# Recognition of a sensor histidine kinase by a helical minibinder

A tryptophan on a β-strand was the most distinctive residue of this site on a two-component sensor histidine kinase from Neisseriaceae. The site ran from its ring across neighboring strands to a short helix.

Target sequence, possibly a single domain: MPASRKLQYALSFLLGATAATATLFILSAHYSDYRRRAEIQREIQLLQPLQTQLAQELATGGIRSNLPSIQRQHPAVRAVSRDGWILLATPRFGQSVLLIPQQQNGQTVWQPHYNDVDQVINNKALCF

Starting binder, 80 residues: NEEEEKKIREAVKEIVEKFSDHIGLGSDVDDEKIEELAEKVYEKASAKLEKIRKEKSNAEITEEAILSIVIEILSQLLSQ

In silico complex, binder last:
């Protein structure tokens, strides 16, 4: 094999390896974002029994559950307000979510608010 | 900036008071501790907003942005 052709194959391999590495890095970043979003949605979904319990309590005179008993079943819960606001913090990825209960069609639905300041500022915030 | 600071302080106090008025938190936190927490949250929120202003000088600080900042700070303070 001529020396020129060997050099040509080596350069092509290095270029391909560089492109493959960049591609894997980009894919890894997208997968990490997907995992992060999936985990926070899973944590919110795991709270459905708590949400049902709190909706009942709100409808029948107010929140009676205490935070220590809630945290034993749902360790990611940091606080619960009397109005049913739930502060959730995931141990992985450092995410925090505030769940605010709203009445929709006679049912209580918790709306999530994330601690993603950059997204809120860049996209203009929704009105409170 | 004085109008903005007043708006931020009021939003922080409202959010902190929301969690302080409720027996569902499982703690008997008096009003003095609530004001202390609200002031601590405000101090940290102001520092974070200054950092954001240095990076994005044209950023409009809205109630949702304040909420996002307070959520992060409260979760850090309550995670102990």
């Amino acid at each position: 094999m001529p020396a020129s052709r060997k050099l040509q194959y080596a350069l092509s391999f290095l270029l391909g390896a560089t492109a493959a590495t960049a591609t894997l890095f980009i894919l890894s970043a997208h997968y990490s974002d997907y995992r992060r979003r999936a985990e926070i949605q899973r944590e919110i979904q795991l709270l459905q029994p708590l949400q049902t319990q709190l909706a009942q309590e709100l409808a029948t005179g107010g929140i009676r559950s205490n935070l220590p008993s809630i945290q034993r079943q749902h360790p990611a819960v940091r606080a619960v307000s009397r109005d049913g606001w739930i502060l959730l913090a995931t141990p992985r990825f450092g995410q925090s979510v505030l769940l605010i209960p709203q009445q929709q069609n006679g049912q209580t639905v918790w709306q999530p608010h994330y601690n993603d300041v950059d997204q809120v500022i860049n996209n203009k915030a929704l009105c409170f | 900036n004085e109008e903005e600071e007043k708006k931020i302080r009021e939003a922080v106090k409202e959010i902190v008071e929301k969690f302080s008025d409720h027996i569902g938190l499982g703690s008997d936190v008096d009003d003095e501790k609530i004001e202390e927490l609200a002031e601590k949250v405000y101090e940290k929120a102001s520092a974070k907003l200054e950092k954001i202003r240095k990076e994005k000088s044209n950023a409009e600080i809205t109630e949702e942005a304040i909420l996002s900042i307070v959520i992060e700070i409260l979760s850090q303070l309550l995670s102990q």

All structures, and all gains, losses and neutral effects, were computed rather than measured.

In the binder's first helix, F19 lay against target W85, L87 and L98, while K18 paired with target D83. Its third helix ran along the target's strands, and I52 of its second helix met target I121. Each design was built on the best one so far, called the template, and compared with it.

## 1. E72S+L74W

In the binder's third helix, E72 grazed target N115 and L74 grazed target L87. With E72S+L74W, predicted binding was diminished. Both new side chains settled against those partners, but binder F19 lost target L87, and binder I71 lost target S96 and N115. The tryptophan may have crowded its neighbors. The template was kept.

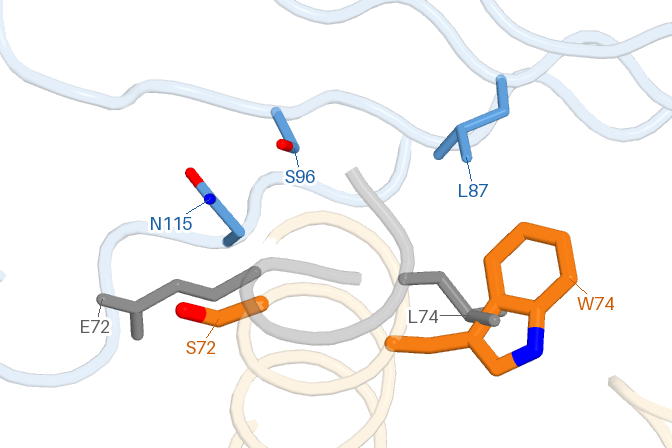
E72S+L74W, with old side chains gray, new ones orange, and target L87, S96 and N115 blue. These views use one predicted model apiece and draw its polar contacts as dashes; the discussion ignores those that don't recur across predictions.

## 2. H22A+I52L+E64K+E72G

Binder H22 had touched target R82, I52 target I121, E64 target V120 and F128, and E72, lightly, target N115. The design was classed as neutral in predicted affinity and was not adopted. L52 still met target I121, while the other new residues made only glancing contact. Binder E14 gained packing against target W85, possibly offsetting the losses.

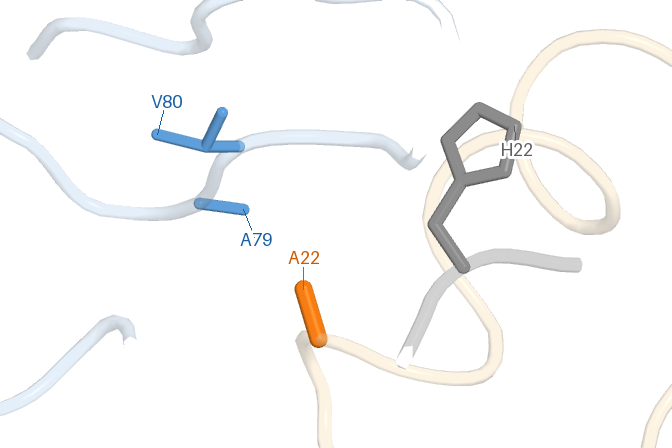
H22A near target A79 and V80, with the old binder superimposed on the new pose.

## 3. S68D+S75Y

Both third-helix serines made hydrogen bonds, S68 to the backbone of target Y114 and S75 to target S96. When S68D+S75Y was introduced, binding was predicted to weaken, and the template stood. No reliable pose emerged, so contacts could not explain the loss. The larger side chains may not have fitted.

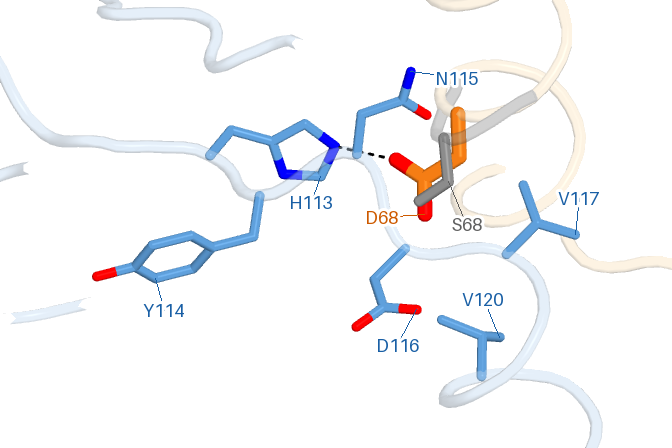
S68D among target H113, Y114, N115 and V117.

## 4. S20A+G24M

Binder S20, in the first helix, had no lasting target contact, and G24, in the following loop, brushed target L67 and V80. For predicted binding, S20A+G24M was highly beneficial, and it became the template.

Neither new side chain engaged the target steadily. However, binder H22 gained a hydrogen bond to the backbone of target V80, a residue that binder F19 no longer packed against, and binder I52 reached target V117. The benefit was probably indirect: alanine favors a helix, and replacing glycine restricts a loop. Neither substitution was tested alone.

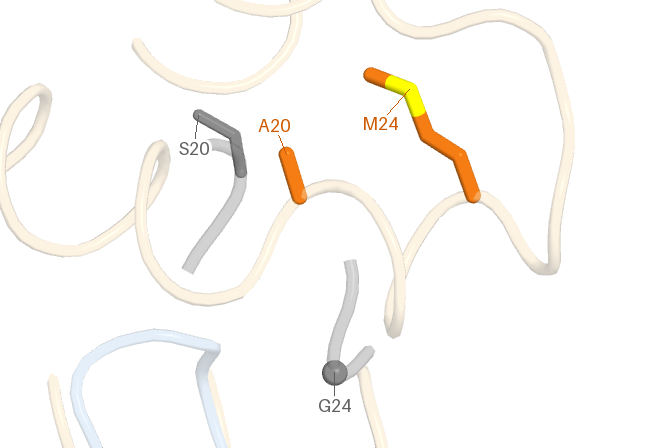
S20A+G24M, with the old binder superimposed on the new pose and no target residue near enough to draw.

## 5. H22A+E72Q

Binder H22 now rested on target A79 and V80 and bonded to the latter's backbone, while E72 skimmed target N115. The variant was expected to bind far worse and was set aside. A22 retained only target A79, Q72 remained marginal, and binder I52 lost target V117. Losing the hydrogen bond plausibly mattered, since H22A had been tolerated in design 2, before that bond existed.

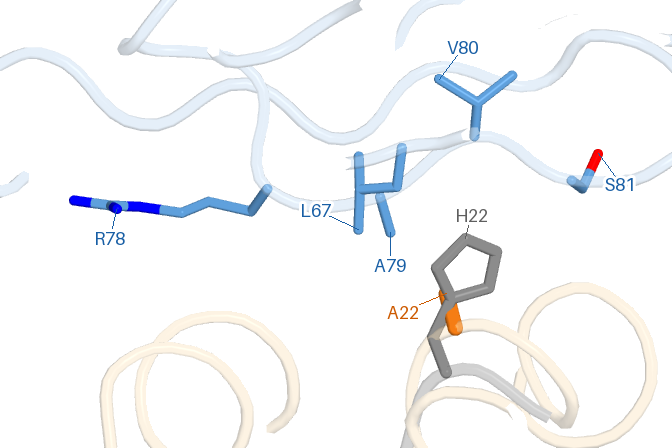
H22A beside target A79, V80 and S81.

## 6. I52V+E64L

Binder I52 spanned target V117 and I121, and E64 hydrogen-bonded to target H113 while touching target V120. In silico, I52V+E64L lowered affinity sharply, leaving the template unchanged. The shorter V52 reached only target V117. L64 kept target V120, but its side chain could form no hydrogen bond. Either loss could have contributed.

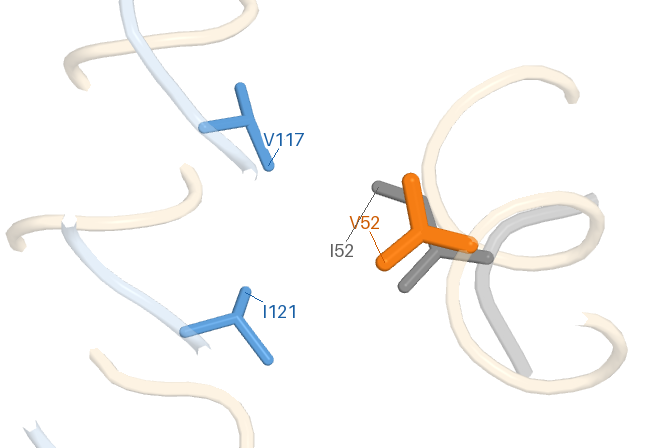
I52V opposite target V117 and I121.

## 7. E60A+I71V+E72L+L74I

Binder I71 sat among target S96, L98, H113 and N115. E72 and L74 lightly touched target N115 and L87, and loop residue E60 had no steady partner. Modelled binding was diminished in this mutant, which was dropped. V71 lost target H113 and N115, and binder S68 lost its hydrogen bond. Valine may have underfilled the space, although the other substitutions could have shared the blame.

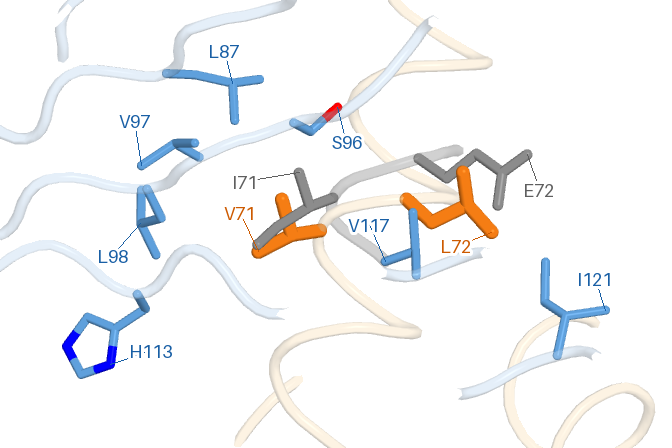
I71V+E72L with target S96, L98, H113 and I121.

## 8. E14A+K18M+E72N+S75H

Binder K18 formed a salt bridge with target D83 and lay on target W85, and S75 bonded to target S96. E14 and E72 only grazed target W85 and N115. The computed classification was strongly affinity-reducing, and the template remained. The pose was too uncertain to interpret, though removing both the lysine's charge and the serine's hydroxyl was a plausible cause.

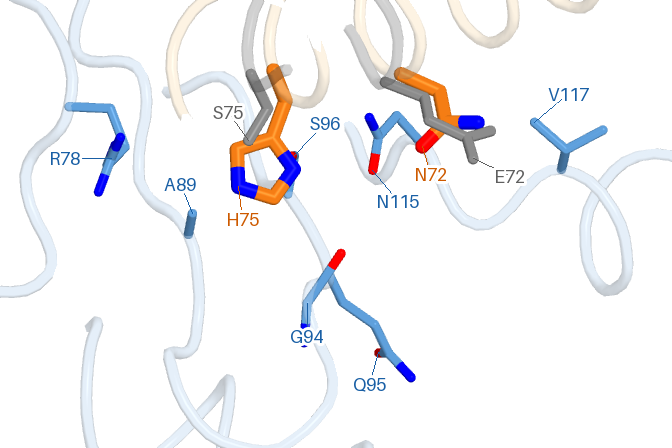
E72N+S75H near target R78, S96 and N115.

## 9. A65L+E72Y

In the binder's third helix, A65 rested on target I121 and E72 brushed target N115. With A65L+E72Y introduced, binding was predicted to weaken greatly, and neither was retained. L65 contacted target V120 and I121, and Y72 met target N115. Yet binder E64 lost its bond to target H113, and binder S68 and I69 lost target V117. The added bulk may have pried the helix away.

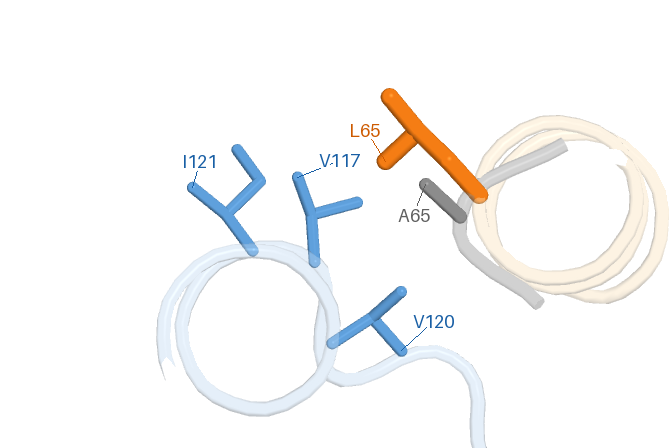
A65L facing target V117, V120 and I121.

## 10. F19E+A59S+S68N+L74A

Binder F19 covered target A79, S81, W85, L87 and L98, and S68 bonded to target Y114. A59 and L74 skimmed target I121 and L87. For modelled binding the combination was severely detrimental, and it was discarded. No dependable pose was found. Placing a carboxylate on a largely nonpolar patch was a likely cause, but was not isolated.

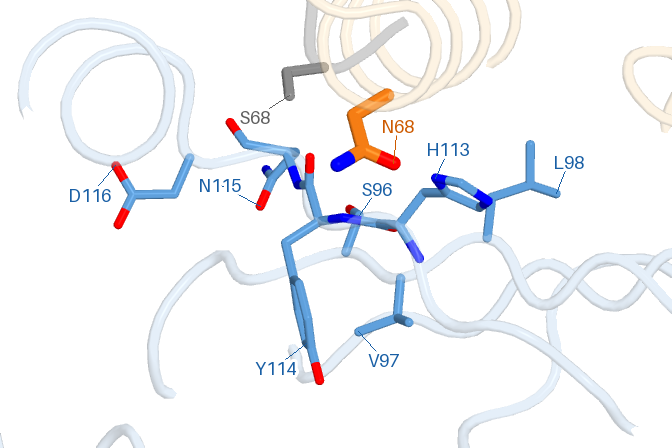
S68N near target H113, Y114 and N115, with the variant superimposed on the earlier design's pose.

## 11. E64K+S75A

Binder E64 and S75 tied the third helix to target H113 and S96 through hydrogen bonds. The variant was predicted to bind worse, so the template stayed. K64 found no stable partner, and A75 only brushed target L87 and S96. The missing bonds offered the simplest explanation.

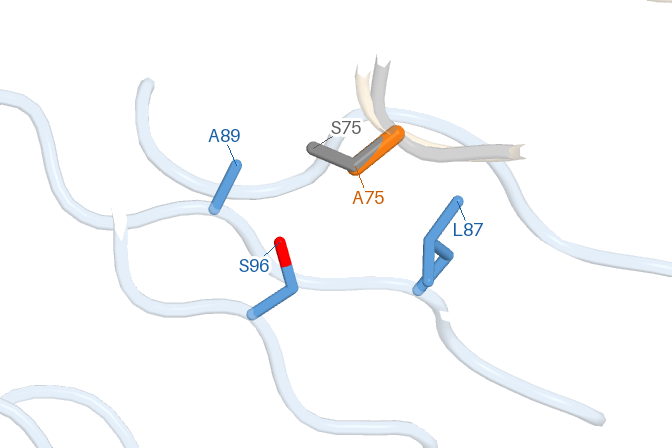
S75A beside target L87, A89 and S96.

## 12. E14Q+A59K+E60Q+A65E

Binder A65 lay against target I121, E14 and A59 grazed target W85 and I121, and E60 was unengaged. In silico, affinity was essentially unaltered, and the template was retained. Q14, K59 and Q60 made no lasting contacts, while E65 skimmed target V117 and I121. These positions seemed peripheral enough to accept polar side chains.

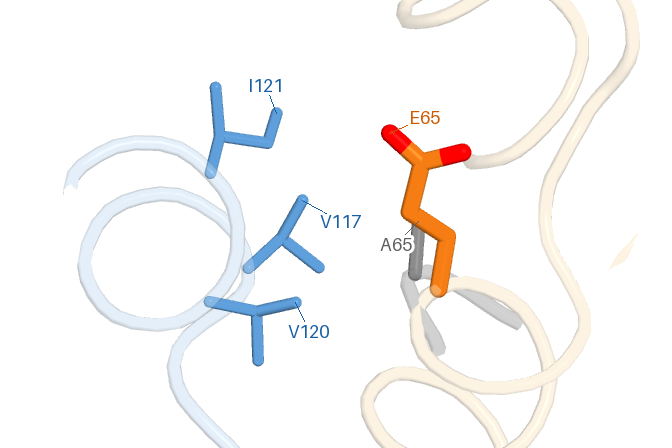
A65E near target V117, V120 and I121.

## 13. S68A+S75A

Binder S68 bonded to the backbone of target Y114 and touched target N115 and V117, while S75 bonded to target S96. The double mutant's computed binding was diminished, and it was not carried forward. Both bonds disappeared, although A68 preserved the packing and A75 made only faint contact. This design alone could not show which hydroxyl mattered.

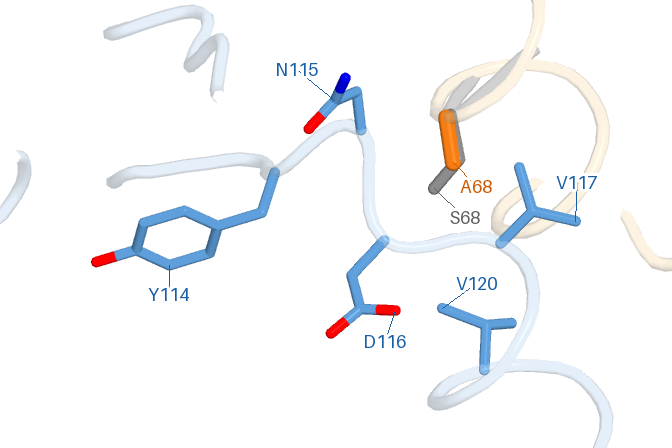
S68A beside target Y114, N115 and V117.

## 14. E60M+E64K

Binder E60 had no steady contact, whereas E64 engaged target H113 and V120. The prediction classed E60M+E64K as affinity-reducing, and the template held. M60 merely grazed target I121, and K64 target V120. Loss of the bond to target H113 was the likely cost: E64K had been tolerated in design 2, whose template lacked that bond.

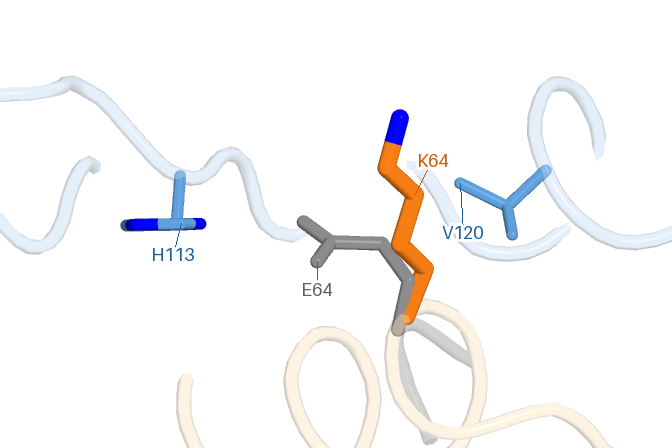
E64K with target H113 and V120.

## 15. I52L+E55R+K56R+S68A

Around the end of the binder's second helix, I52 touched target V117 and I121, E55 was unengaged, and K56 brushed target D118, I121 and N122. S68 still bonded to target Y114. When these substitutions were introduced, binding was predicted to improve, and the design became the template.

R55 and R56 both formed salt bridges with target D118, and R56 hydrogen-bonded to target N122. L52 and A68 preserved the earlier packing, and binder E72 gained a bond to target N115. The arginines, with their long reach and multiple hydrogen-bond donors, may have supplied the gain, but no design isolated them. The S68 hydroxyl was dispensable in this setting.

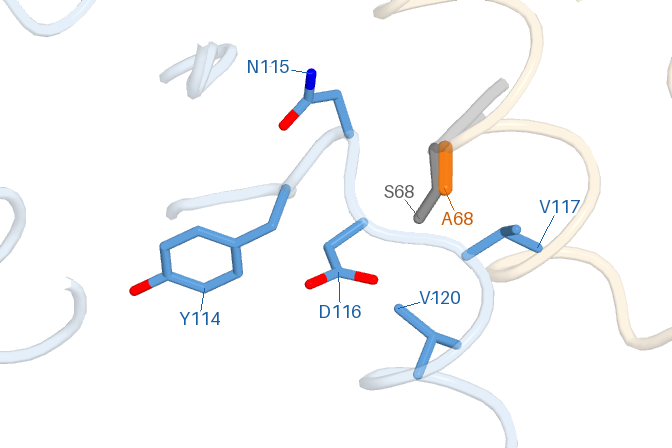
S68A with target Y114, N115, D116 and V117.

## 16. E14F+H22A+E50A+S75A

Binder E14 lay on target W85, H22 and S75 bonded to target V80 and S96, and E50 had no steady partner. For predicted binding the combination was detrimental, and it was rejected. F14 kept target W85, but A22 and A75 lost their bonds, as did binder E72. A new salt bridge from binder D21 to target R82 apparently did not compensate.

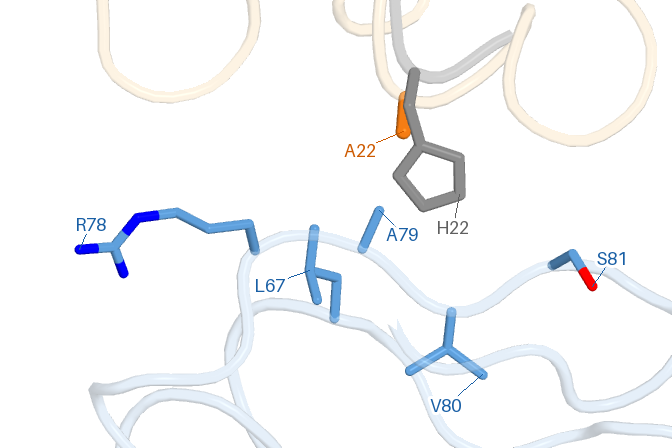
H22A near target R78, A79 and V80.

## What the predictions favored

The best design overall was design 15, carrying S20A+G24M+I52L+E55R+K56R+S68A. It had a confidently modelled interface and was predicted to bind far better than the starting binder.

Final sequence: NEEEEKKIREAVKEIVEKFADHIMLGSDVDDEKIEELAEKVYEKASAKLEKLRKRRSNAEITEEAILAIVIEILSQLLSQ

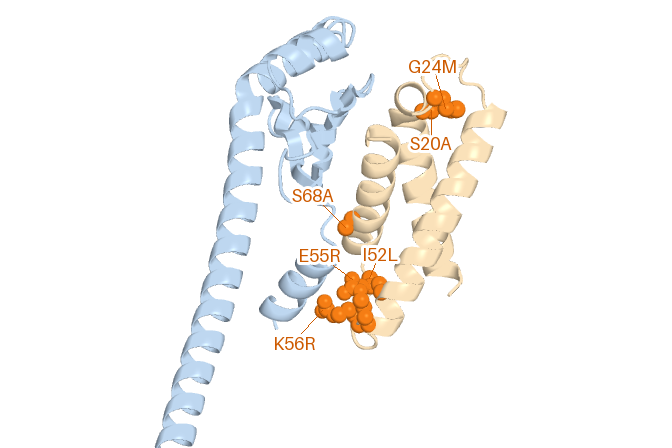
The final complex, with the target pale blue, the binder pale orange, and side chains that differ from the start as orange spheres.

On the binder's first helix, the predictions favored aromatic F19 on the patch around target W85, positive K18 beside target D83, and H22 bonded to the backbone of target V80. A20 and M24 helped as a pair, apparently indirectly. Opposite the target's short helix, the favored arrangement was leucine or isoleucine at binder position 52, with arginines at 55 and 56 near target D118.

Along the binder's third helix, the predictions favored E64 bonded to target H113, a small serine or alanine at 68, isoleucines at 69 and 71, and S75 bonded to target S96. They disfavored designs that removed the established hydrogen bonds at binder positions 22, 64 or 75, shortened 52 or 71, put a charge at 19, or placed bulky aromatics at 72, 74 or 75. Because substitutions always came in groups, each of these single-position preferences remained an inference.